# Mutational analysis of an antibody Fv designed against ThiS

The target was the sulfur carrier protein ThiS from Bacteroidota: MTVNVNNQTKSIVDNSTLKALLEQLNLSADGIAIAINNEIIVKGKWGQTQIHNNDHITIIQATQGG

The starting design was an antibody Fv: VH: EVQLVESGGGLVQPGGSLRLSCAASGFTIRGKEMHWVRQAPGKGLEWVAYILDLAGLMYYADSVKGRFTISADTSKNTAYLQMNSLRAEDTAVYYCAREGFDVKDDMIAFDYWGQGTLVTVSS VL: DIQMTQSPSSLSASVGDRVTITCRASQSINIYLAWYQQKPGKAPKLLIYSASNLYSGVPSRFSGSRSGTDFTLTISSLQPEDFATYYCQQNYIYTTTFGQGTKVEIK

The predicted pose of the binder on its target:
Amino acid sequence: MTVNVNNQTKSIVDNSTLKALLEQLNLSADGIAIAINNEIIVKGKWGQTQIHNNDHITIIQATQGG
Amino acid sequence: EVQLVESGGGLVQPGGSLRLSCAASGFTIRGKEMHWVRQAPGKGLEWVAYILDLAGLMYYADSVKGRFTISADTSKNTAYLQMNSLRAEDTAVYYCAREGFDVKDDMIAFDYWGQGTLVTVSS
Amino acid sequence: DIQMTQSPSSLSASVGDRVTITCRASQSINIYLAWYQQKPGKAPKLLIYSASNLYSGVPSRFSGSRSGTDFTLTISSLQPEDFATYYCQQNYIYTTTFGQGTKVEIK
């Protein structure tokens, strides 16, 4: 299935959870927040949150200064 | 060496105000879920407030909604709890805590706590 | 609200005893339950996260388990330093909640 991640189209495995997406993208969960369709998804729900075709996913990362 | 240091507690009359500070070191608070938890004398732990500063997200226990405001100042790496309209039942030791999270280990827990600051609300 | 019902409220035990403390969630919280130890005048310390995972530096005599919405903390052989109050906590939703605590007294 296809989703949008930070305005970039991504192809992911059907029936993926938000946790599985983060693993596919090889992202550290430290210092991030995630919204699906403009709704923030708390970290405790990432493993159970299903991603649907054409979802808009925003990953917010702390900008590095060290 | 993650550390959390609370300050700003003291004696205050009912209806008064205090601002608590939680100075963090060893990590950046902007990307971490931070909490305030209180414990009345001889009682259990009661969650008070939550902030994820990166997302602009705040939540409060019903017992403090409209009276307490959690905030953060990233430049000082410090979280705050502004407490207004204080009542006798707000008397407690106030802890700040960091929520540790690790997606690989399925970790969600308060891994670091400050030593607490005492707030006494008494006439 | 997710209510955490902890039992017993207190217990007395001897050094070497097996101690079991239970916590029940009012609805599913998946595995997102933590256990904390608190000694008088001190901040709580994390023991167990995600129902059964031992936090770094915690003695192996502590363990956690889950059956549905029922969670158990076990101390396999109680030591004198284990005199404390123990709290469970759900971290499944923003509005986290604690159990009321279990005070463990050494006989």

The site comprised helical residues K19, L22 and K43 to W46, strand residues I32, A33, I60 and Q61, and loop residues A29 to G31, I40, V42, Q48, A62 and T63. Numbering is sequential along each chain; binder residues carry the prefix VH or VL, and unprefixed residues belong to the target. Each step mutated the best design so far, termed the template. All structures and changes in binding were computed, not measured.

## Step 1: VL Y92->N/VL Y94->L

The mutations VL Y92->N/VL Y94->L were predicted to reduce binding. In the starting design, VL Y92 had packed against Q48 and hydrogen-bonded to it, while VL Y94 lay on V42. The smaller replacements may have covered this surface less well, but the variant could not be placed reliably and was discarded.

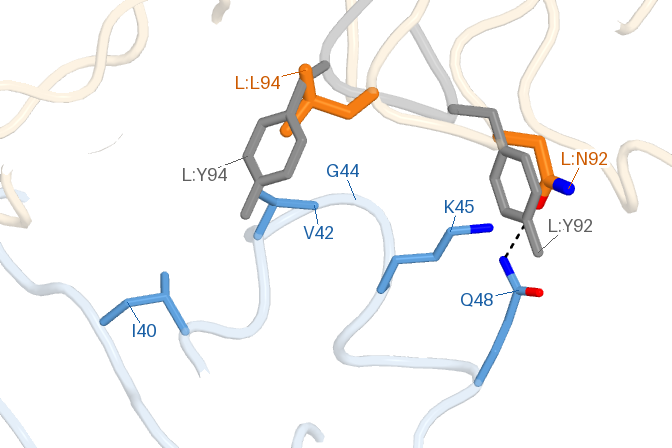
VL Y92->N/VL Y94->L near V42, K45 and Q48, with old side chains in gray, new ones in orange and target residues in blue. Here and below, any dashes link polar atoms that lie close in one sampled model; only those that persist from model to model count as bonds in the text.

## Step 2: VH L54->F/VL Y32->I

Built from the template, the VH L54->F/VL Y32->I variant was the stronger predicted binder. VH F54 kept the leucine's contacts with target I32, I60, Q61 and A62 and added G31, suggesting that a flat ring covered this largely nonpolar patch more fully. VL I32 packed against G44, which the tyrosine had only grazed. Either mutation could have been responsible, and both were carried forward.

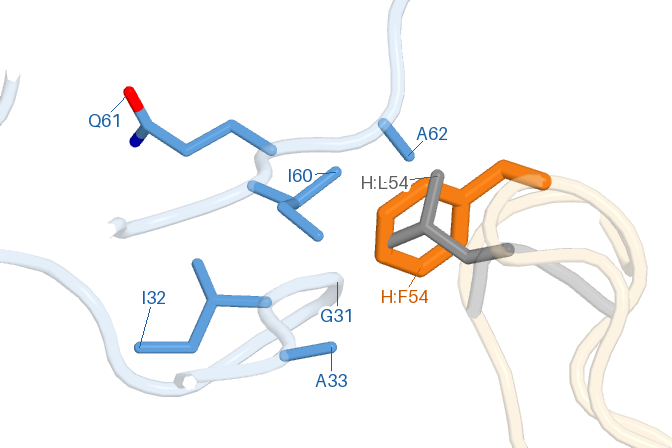
VH L54->F beside target G31, I32, I60, Q61 and A62.

## Step 3: VH D106->Q/VL N30->G

VH D106->Q/VL N30->G appeared in the model to leave binding about unchanged. The salt bridge from VH D106 to K19 gave way to neutral packing, and VL G30 lost the asparagine's hydrogen bond and most of its contact with Q48. These polar bonds may have contributed little, as often happens where water competes for them. The template was retained.

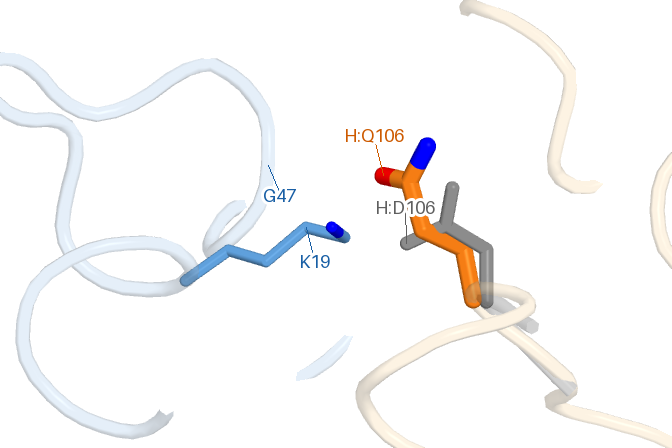
VH D106->Q with target K19 and G47.

## Step 4: VH F101->Q/VH D106->E

By the model's reckoning, VH F101->Q/VH D106->E bound more weakly than the template. VH F101 had rested against A29, K43 and W46, and VH D106 had paired with K19. No dependable structure emerged for the rejected variant. Since glutamate preserved the charge, loss of the aromatic ring seemed the likelier cause.

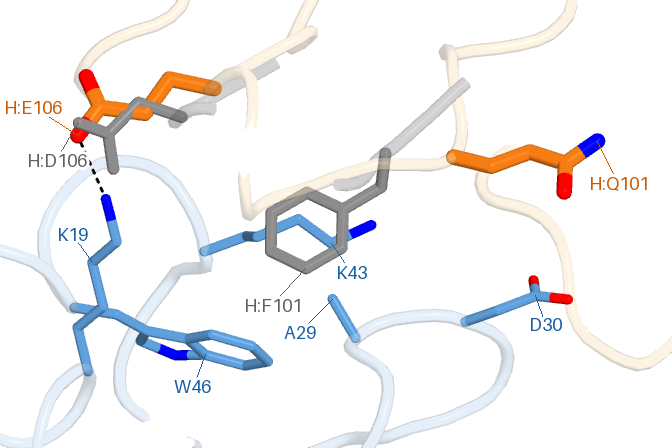
VH F101->Q/VH D106->E with target K19, A29, K43 and W46.

## Step 5: VH F54->Y/VL Y92->E

For VH F54->Y/VL Y92->E, the prediction was a large reduction in binding. VH F54 had covered the patch around I60, and VL Y92 lay against G44 and K45 in this template. The variant's position was uncertain, but a hydroxyl on the nonpolar patch or the loss of the VL ring could each have been costly. Neither mutation was kept.

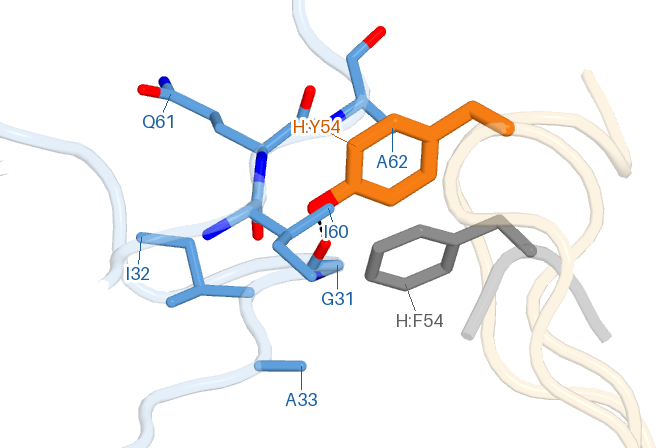
VH F54->Y beside target I32, I60, Q61 and A62.

## Step 6: VH D106->V/VL N91->E

The VH D106->V/VL N91->E variant was modelled as a far weaker binder and was dropped. Valine could not form the salt bridge to K19, while glutamate put a charge where VL N91 had skimmed G44. The bridge had seemed dispensable in step 3, so the new charge or the branched valine may have fitted poorly, although no reliable complex was available to show this.

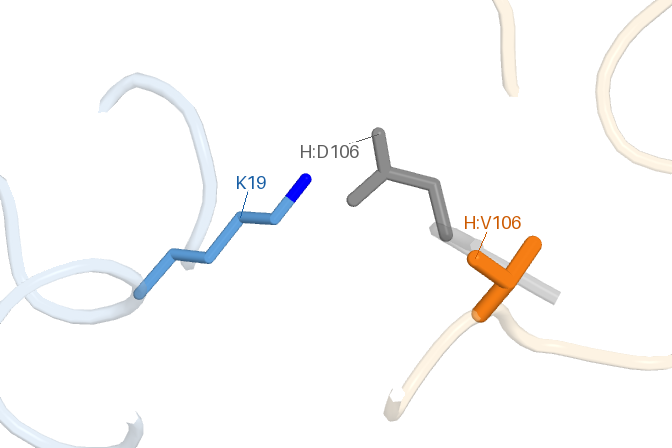
VH D106->V near target K19, with the variant superimposed on the earlier design's pose.

## Step 7: VH R30->E/VH I108->P

VH R30->E/VH I108->P appeared to impair predicted binding severely, and the template stood. VH R30 had hydrogen-bonded to the backbone of T63, and VH I108 had leaned on K43. The new contacts could not be established. Glutamate cannot replace arginine as a hydrogen-bond donor, and proline may have distorted CDR-H3.

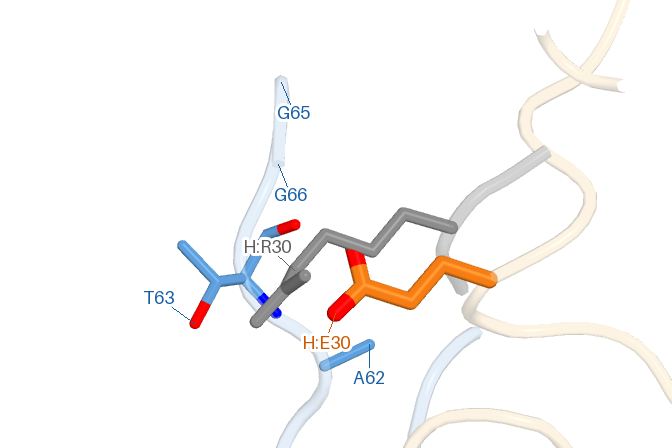
VH R30->E with target A62, T63, G65 and G66.

## Step 8: VH F54->I/VL N30->G

The model judged VH F54->I/VL N30->G a weaker binder than the template. VH I54 retained Q61 and A62 but lost target G31, I32 and I60, and VL G30 made no lasting contact in place of the bond to Q48. Because the same glycine had been tolerated in step 3, the isoleucine's poorer coverage was the more probable cause. The pair was set aside.

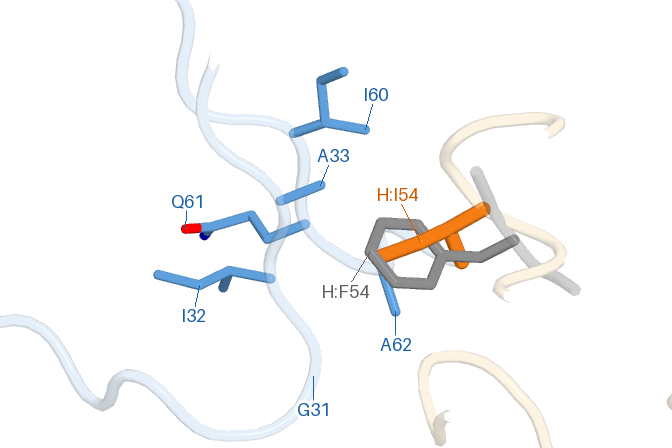
VH F54->I beside target G31, I32, I60, Q61 and A62.

## Step 9: VH V103->I/VL Y94->E

The mutations VH V103->I/VL Y94->E were predicted to enhance binding. Larger by one carbon, VH I103 kept the valine's contacts with K19 and A29, reached L22 and made a backbone hydrogen bond to K19. VL E94 gave up the tyrosine's packing against I40 and V42 and only brushed V42 and K45. The contacts thus pointed toward the isoleucine, though it was not tested alone. Both entered the template.

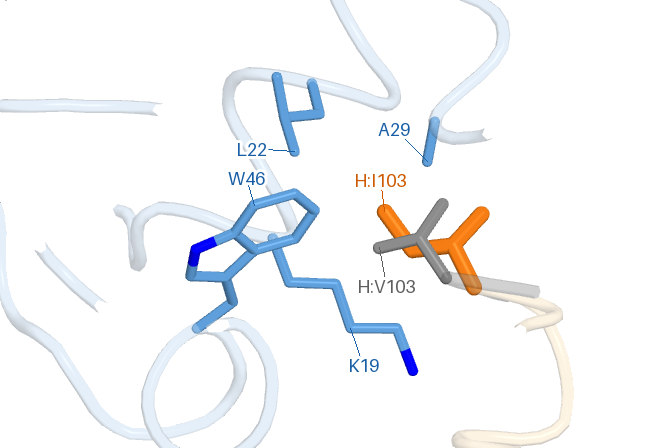
VH V103->I with target K19, L22, A29 and W46.

## Step 10: VH G31->T/VH E33->D

Built from the new template, VH G31->T/VH E33->D was computed to bind about equally well. VH T31 packed against target G31 and A62, which the glycine had scarcely reached. The shorter VH D33 kept the salt bridge to K43 but lost its packing there, and VL Y92 lost its hydrogen bond to Q48. Gains and losses may have cancelled, and neither mutation was adopted.

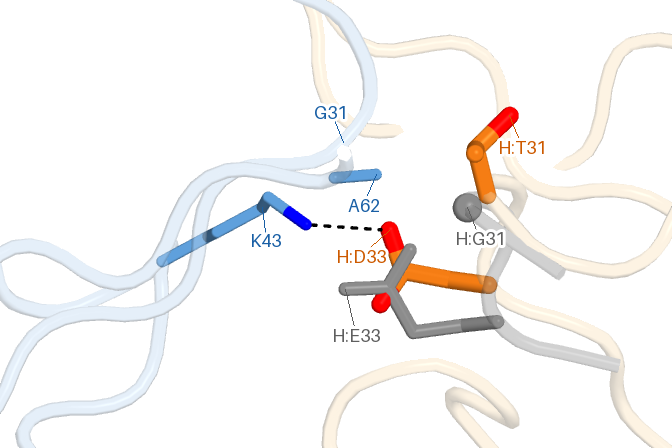
VH G31->T/VH E33->D with target G31, K43 and A62.

## Step 11: VH F101->K/VH I103->L

VH F101->K/VH I103->L appeared in the model to impair binding. VH K101 still met A29 and K43 but lost W46, and it brought a positive charge beside a target lysine. VH L103 kept the backbone hydrogen bond while exchanging packing against K19 for W46. A new salt bridge from VH E99 to K43 and a backbone hydrogen bond between VH G31 and target G31 evidently did not compensate. The template was unchanged.

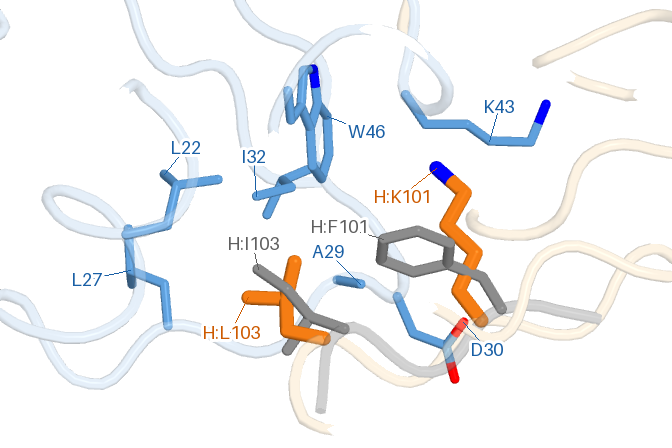
VH F101->K/VH I103->L with target L22, A29, K43 and W46.

## Step 12: VH G31->T/VL I93->N

By the model's reckoning, VH G31->T/VL I93->N bound more strongly than the template, which it replaced. VH T31 again turned a glancing contact with target G31 into packing. VL N93 largely withdrew from K45, where the isoleucine had rested, while neighbouring VL E94 gained a salt bridge to K45 and packing against V42. The asparagine may have acted indirectly by making room for the glutamate, but its effect was not separated from the threonine's.

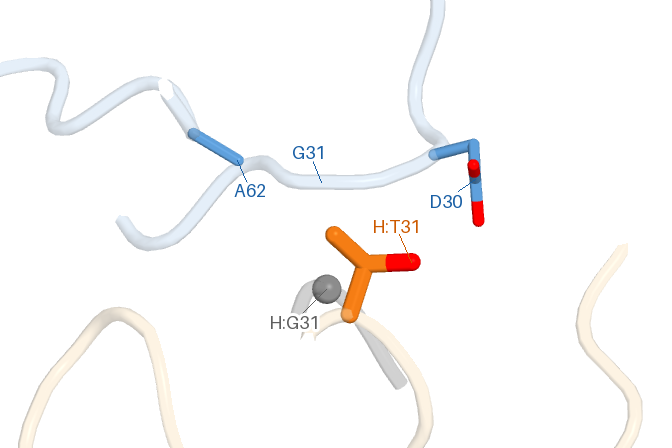
VH G31->T with target D30, G31 and A62.

## Step 13: VH F54->L/VH F101->W

For VH F54->L/VH F101->W, the prediction was a sharp fall in binding. VH L54 lost the ring's contact with target I32, whereas VH W101 still met A29, K43 and W46, and VL I32 gained packing against G44. These modest changes did not explain the size of the loss, although the bulkier indole may have fitted poorly. The variant was rejected.

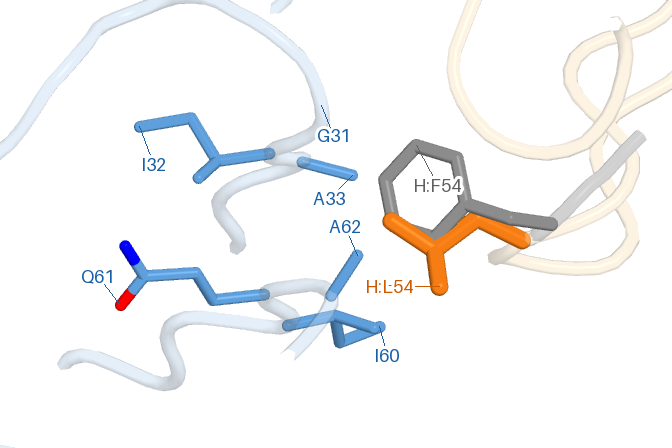
VH F54->L beside target G31, I32, I60, Q61 and A62.

## Step 14: VH F54->L/VL S28->Y

Set against the template, VH F54->L/VL S28->Y was the weaker predicted binder and was not kept. Here VH L54 lost contact with target G31. VL Y28 packed against Q48, which the serine had touched only lightly, but VL N30 lost its own packing there. One contact with Q48 seemed merely to have replaced another, leaving the loss of the VH ring uncompensated.

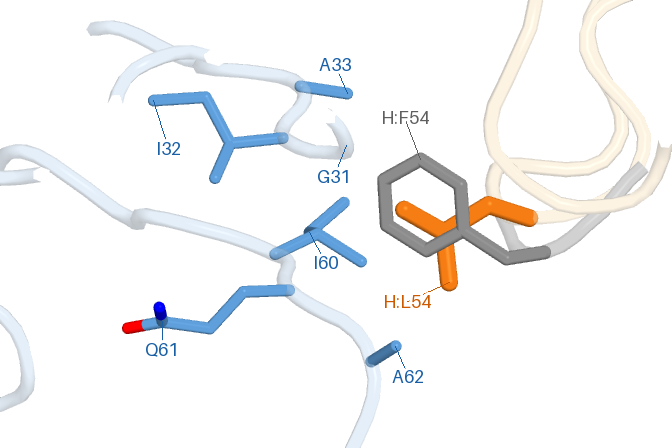
VH F54->L with target G31 to A33 and I60 to A62.

## Step 15: VH F54->T/VH F101->W

VH F54->T/VH F101->W appeared to impair computed binding greatly. The small, polar VH T54 lost target I32 and I60, the most hydrophobic residues of its patch. VH W101 kept the phenylalanine's partners, but VH I103 lost A29, possibly through crowding. A backbone hydrogen bond gained between VH T31 and target G31 did not rescue the variant, which was discarded.

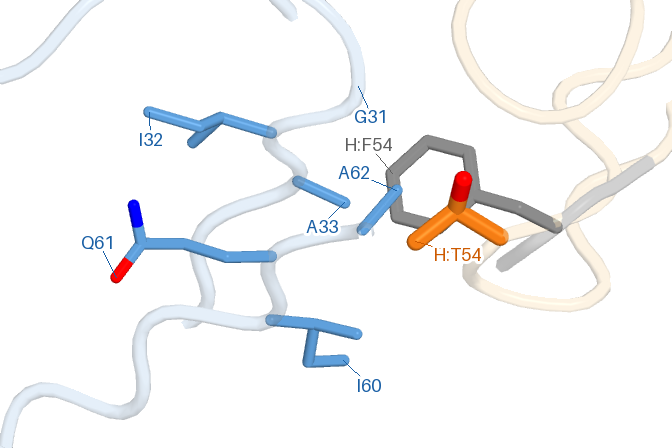
VH F54->T beside target G31, I32, I60, Q61 and A62.

## Step 16: VH F54->Y/VH Y59->E

The model rated VH F54->Y/VH Y59->E a far weaker binder than the template, which was retained. The mutations added a hydroxyl to the ring facing I60 and replaced the ring lying on V42 with a charge. No trustworthy arrangement was obtained. Together with step 5, this suggested that tyrosine was ill suited to VH position 54, though a second mutation confounded both results.

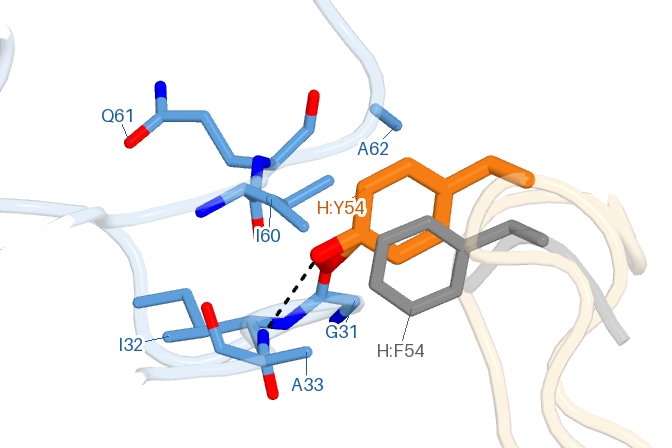
VH F54->Y with target G31 to A33 and I60 to A62.

## Step 17: VH F54->L/VH Y59->T

The mutations VH F54->L/VH Y59->T were predicted to reduce binding greatly and were not adopted. VH L54 again lost target G31, and VH T59 no longer reached V42. Contacts of VH L57 with I40 and of VL E94 with V42 also disappeared. The loss exceeded that in step 14, which shared the leucine, suggesting that VH Y59 supported packing across this loop.

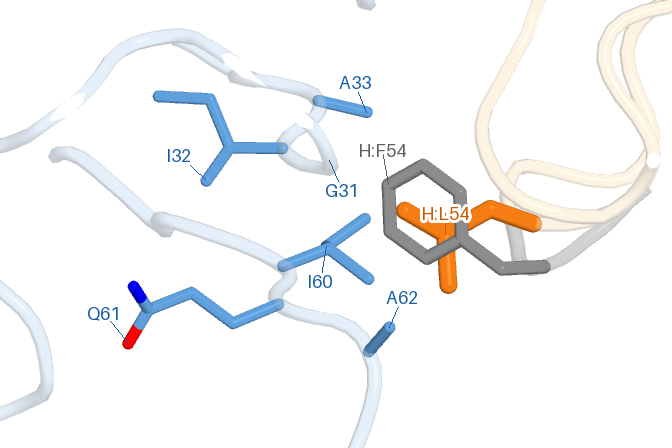
VH F54->L near target G31, I32, A33 and I60.

## Step 18: VH I108->S/VL Y92->N

The VH I108->S/VL Y92->N variant was by far the weaker predicted binder, so the template stood. VH S108 lost the isoleucine's packing against K43 and merely grazed G44. VL N92 still met K45 and formed a backbone hydrogen bond with it, but lost G44 and Q48, while VL E94 lost its salt bridge and its packing against V42. Small polar side chains seemed unable to maintain the fit along this helix.

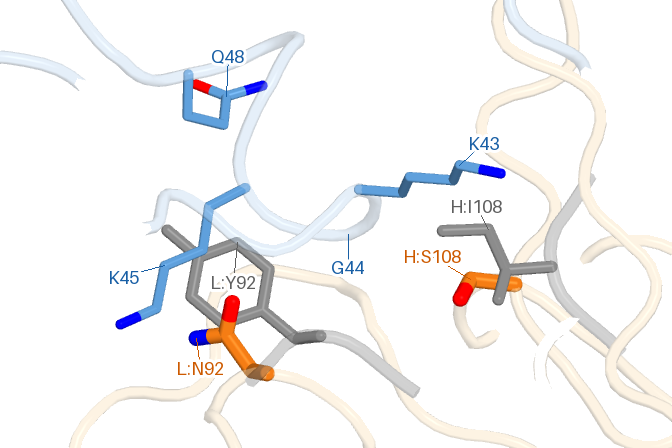
VH I108->S/VL Y92->N with target K43, G44, K45 and Q48.

## The resulting design and the preferences of the site

The best design overall arose in step 12 and was predicted to bind far better than the start, with moderate confidence in its modelled interface. It carried VH G31->T/VH L54->F/VH V103->I and VL Y32->I/VL I93->N/VL Y94->E.

Its sequence was: VH: EVQLVESGGGLVQPGGSLRLSCAASGFTIRTKEMHWVRQAPGKGLEWVAYILDFAGLMYYADSVKGRFTISADTSKNTAYLQMNSLRAEDTAVYYCAREGFDIKDDMIAFDYWGQGTLVTVSS VL: DIQMTQSPSSLSASVGDRVTITCRASQSINIILAWYQQKPGKAPKLLIYSASNLYSGVPSRFSGSRSGTDFTLTISSLQPEDFATYYCQQNYNETTTFGQGTKVEIK

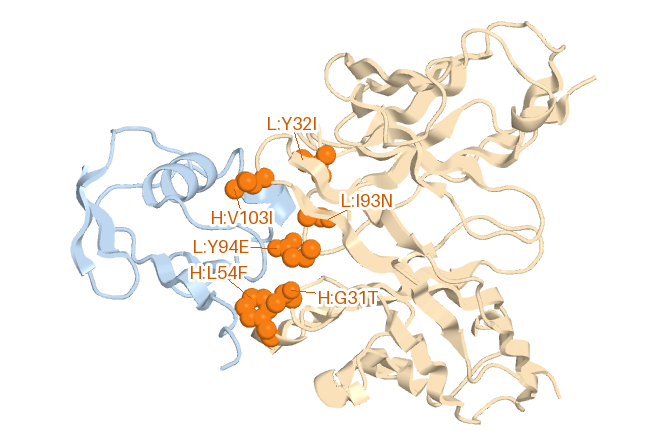
The whole final complex, with the target in pale blue, the binder in pale orange and side chains that differ from the start as orange spheres.

The predictions favored closely fitted hydrophobic side chains on two target patches: phenylalanine at VH 54 over G31, I32 and I60 to A62, and phenylalanine at VH 101 with isoleucine at VH 103 around L22, A29 and W46. Along I40 to Q48, they favored keeping the rings of VH Y59 and VL Y92 and the aliphatic bulk of VH I108. Complementary charges completed the interface, with VH K32 facing D30, and VH E33, VH D106 and VL E94 facing K43, K19 and K45 respectively, although the K19 bridge seemed replaceable. Threonine at VH 31 and asparagine at VL 93 were favored together.

The predictions disfavored smaller or hydroxyl-bearing residues at VH 54; polar, charged or larger ones at VH 101; proline or serine at VH 108; and short polar or acidic replacements for VH Y59 and VL Y92. Because every step paired two mutations, each of these single-position preferences remains an inference.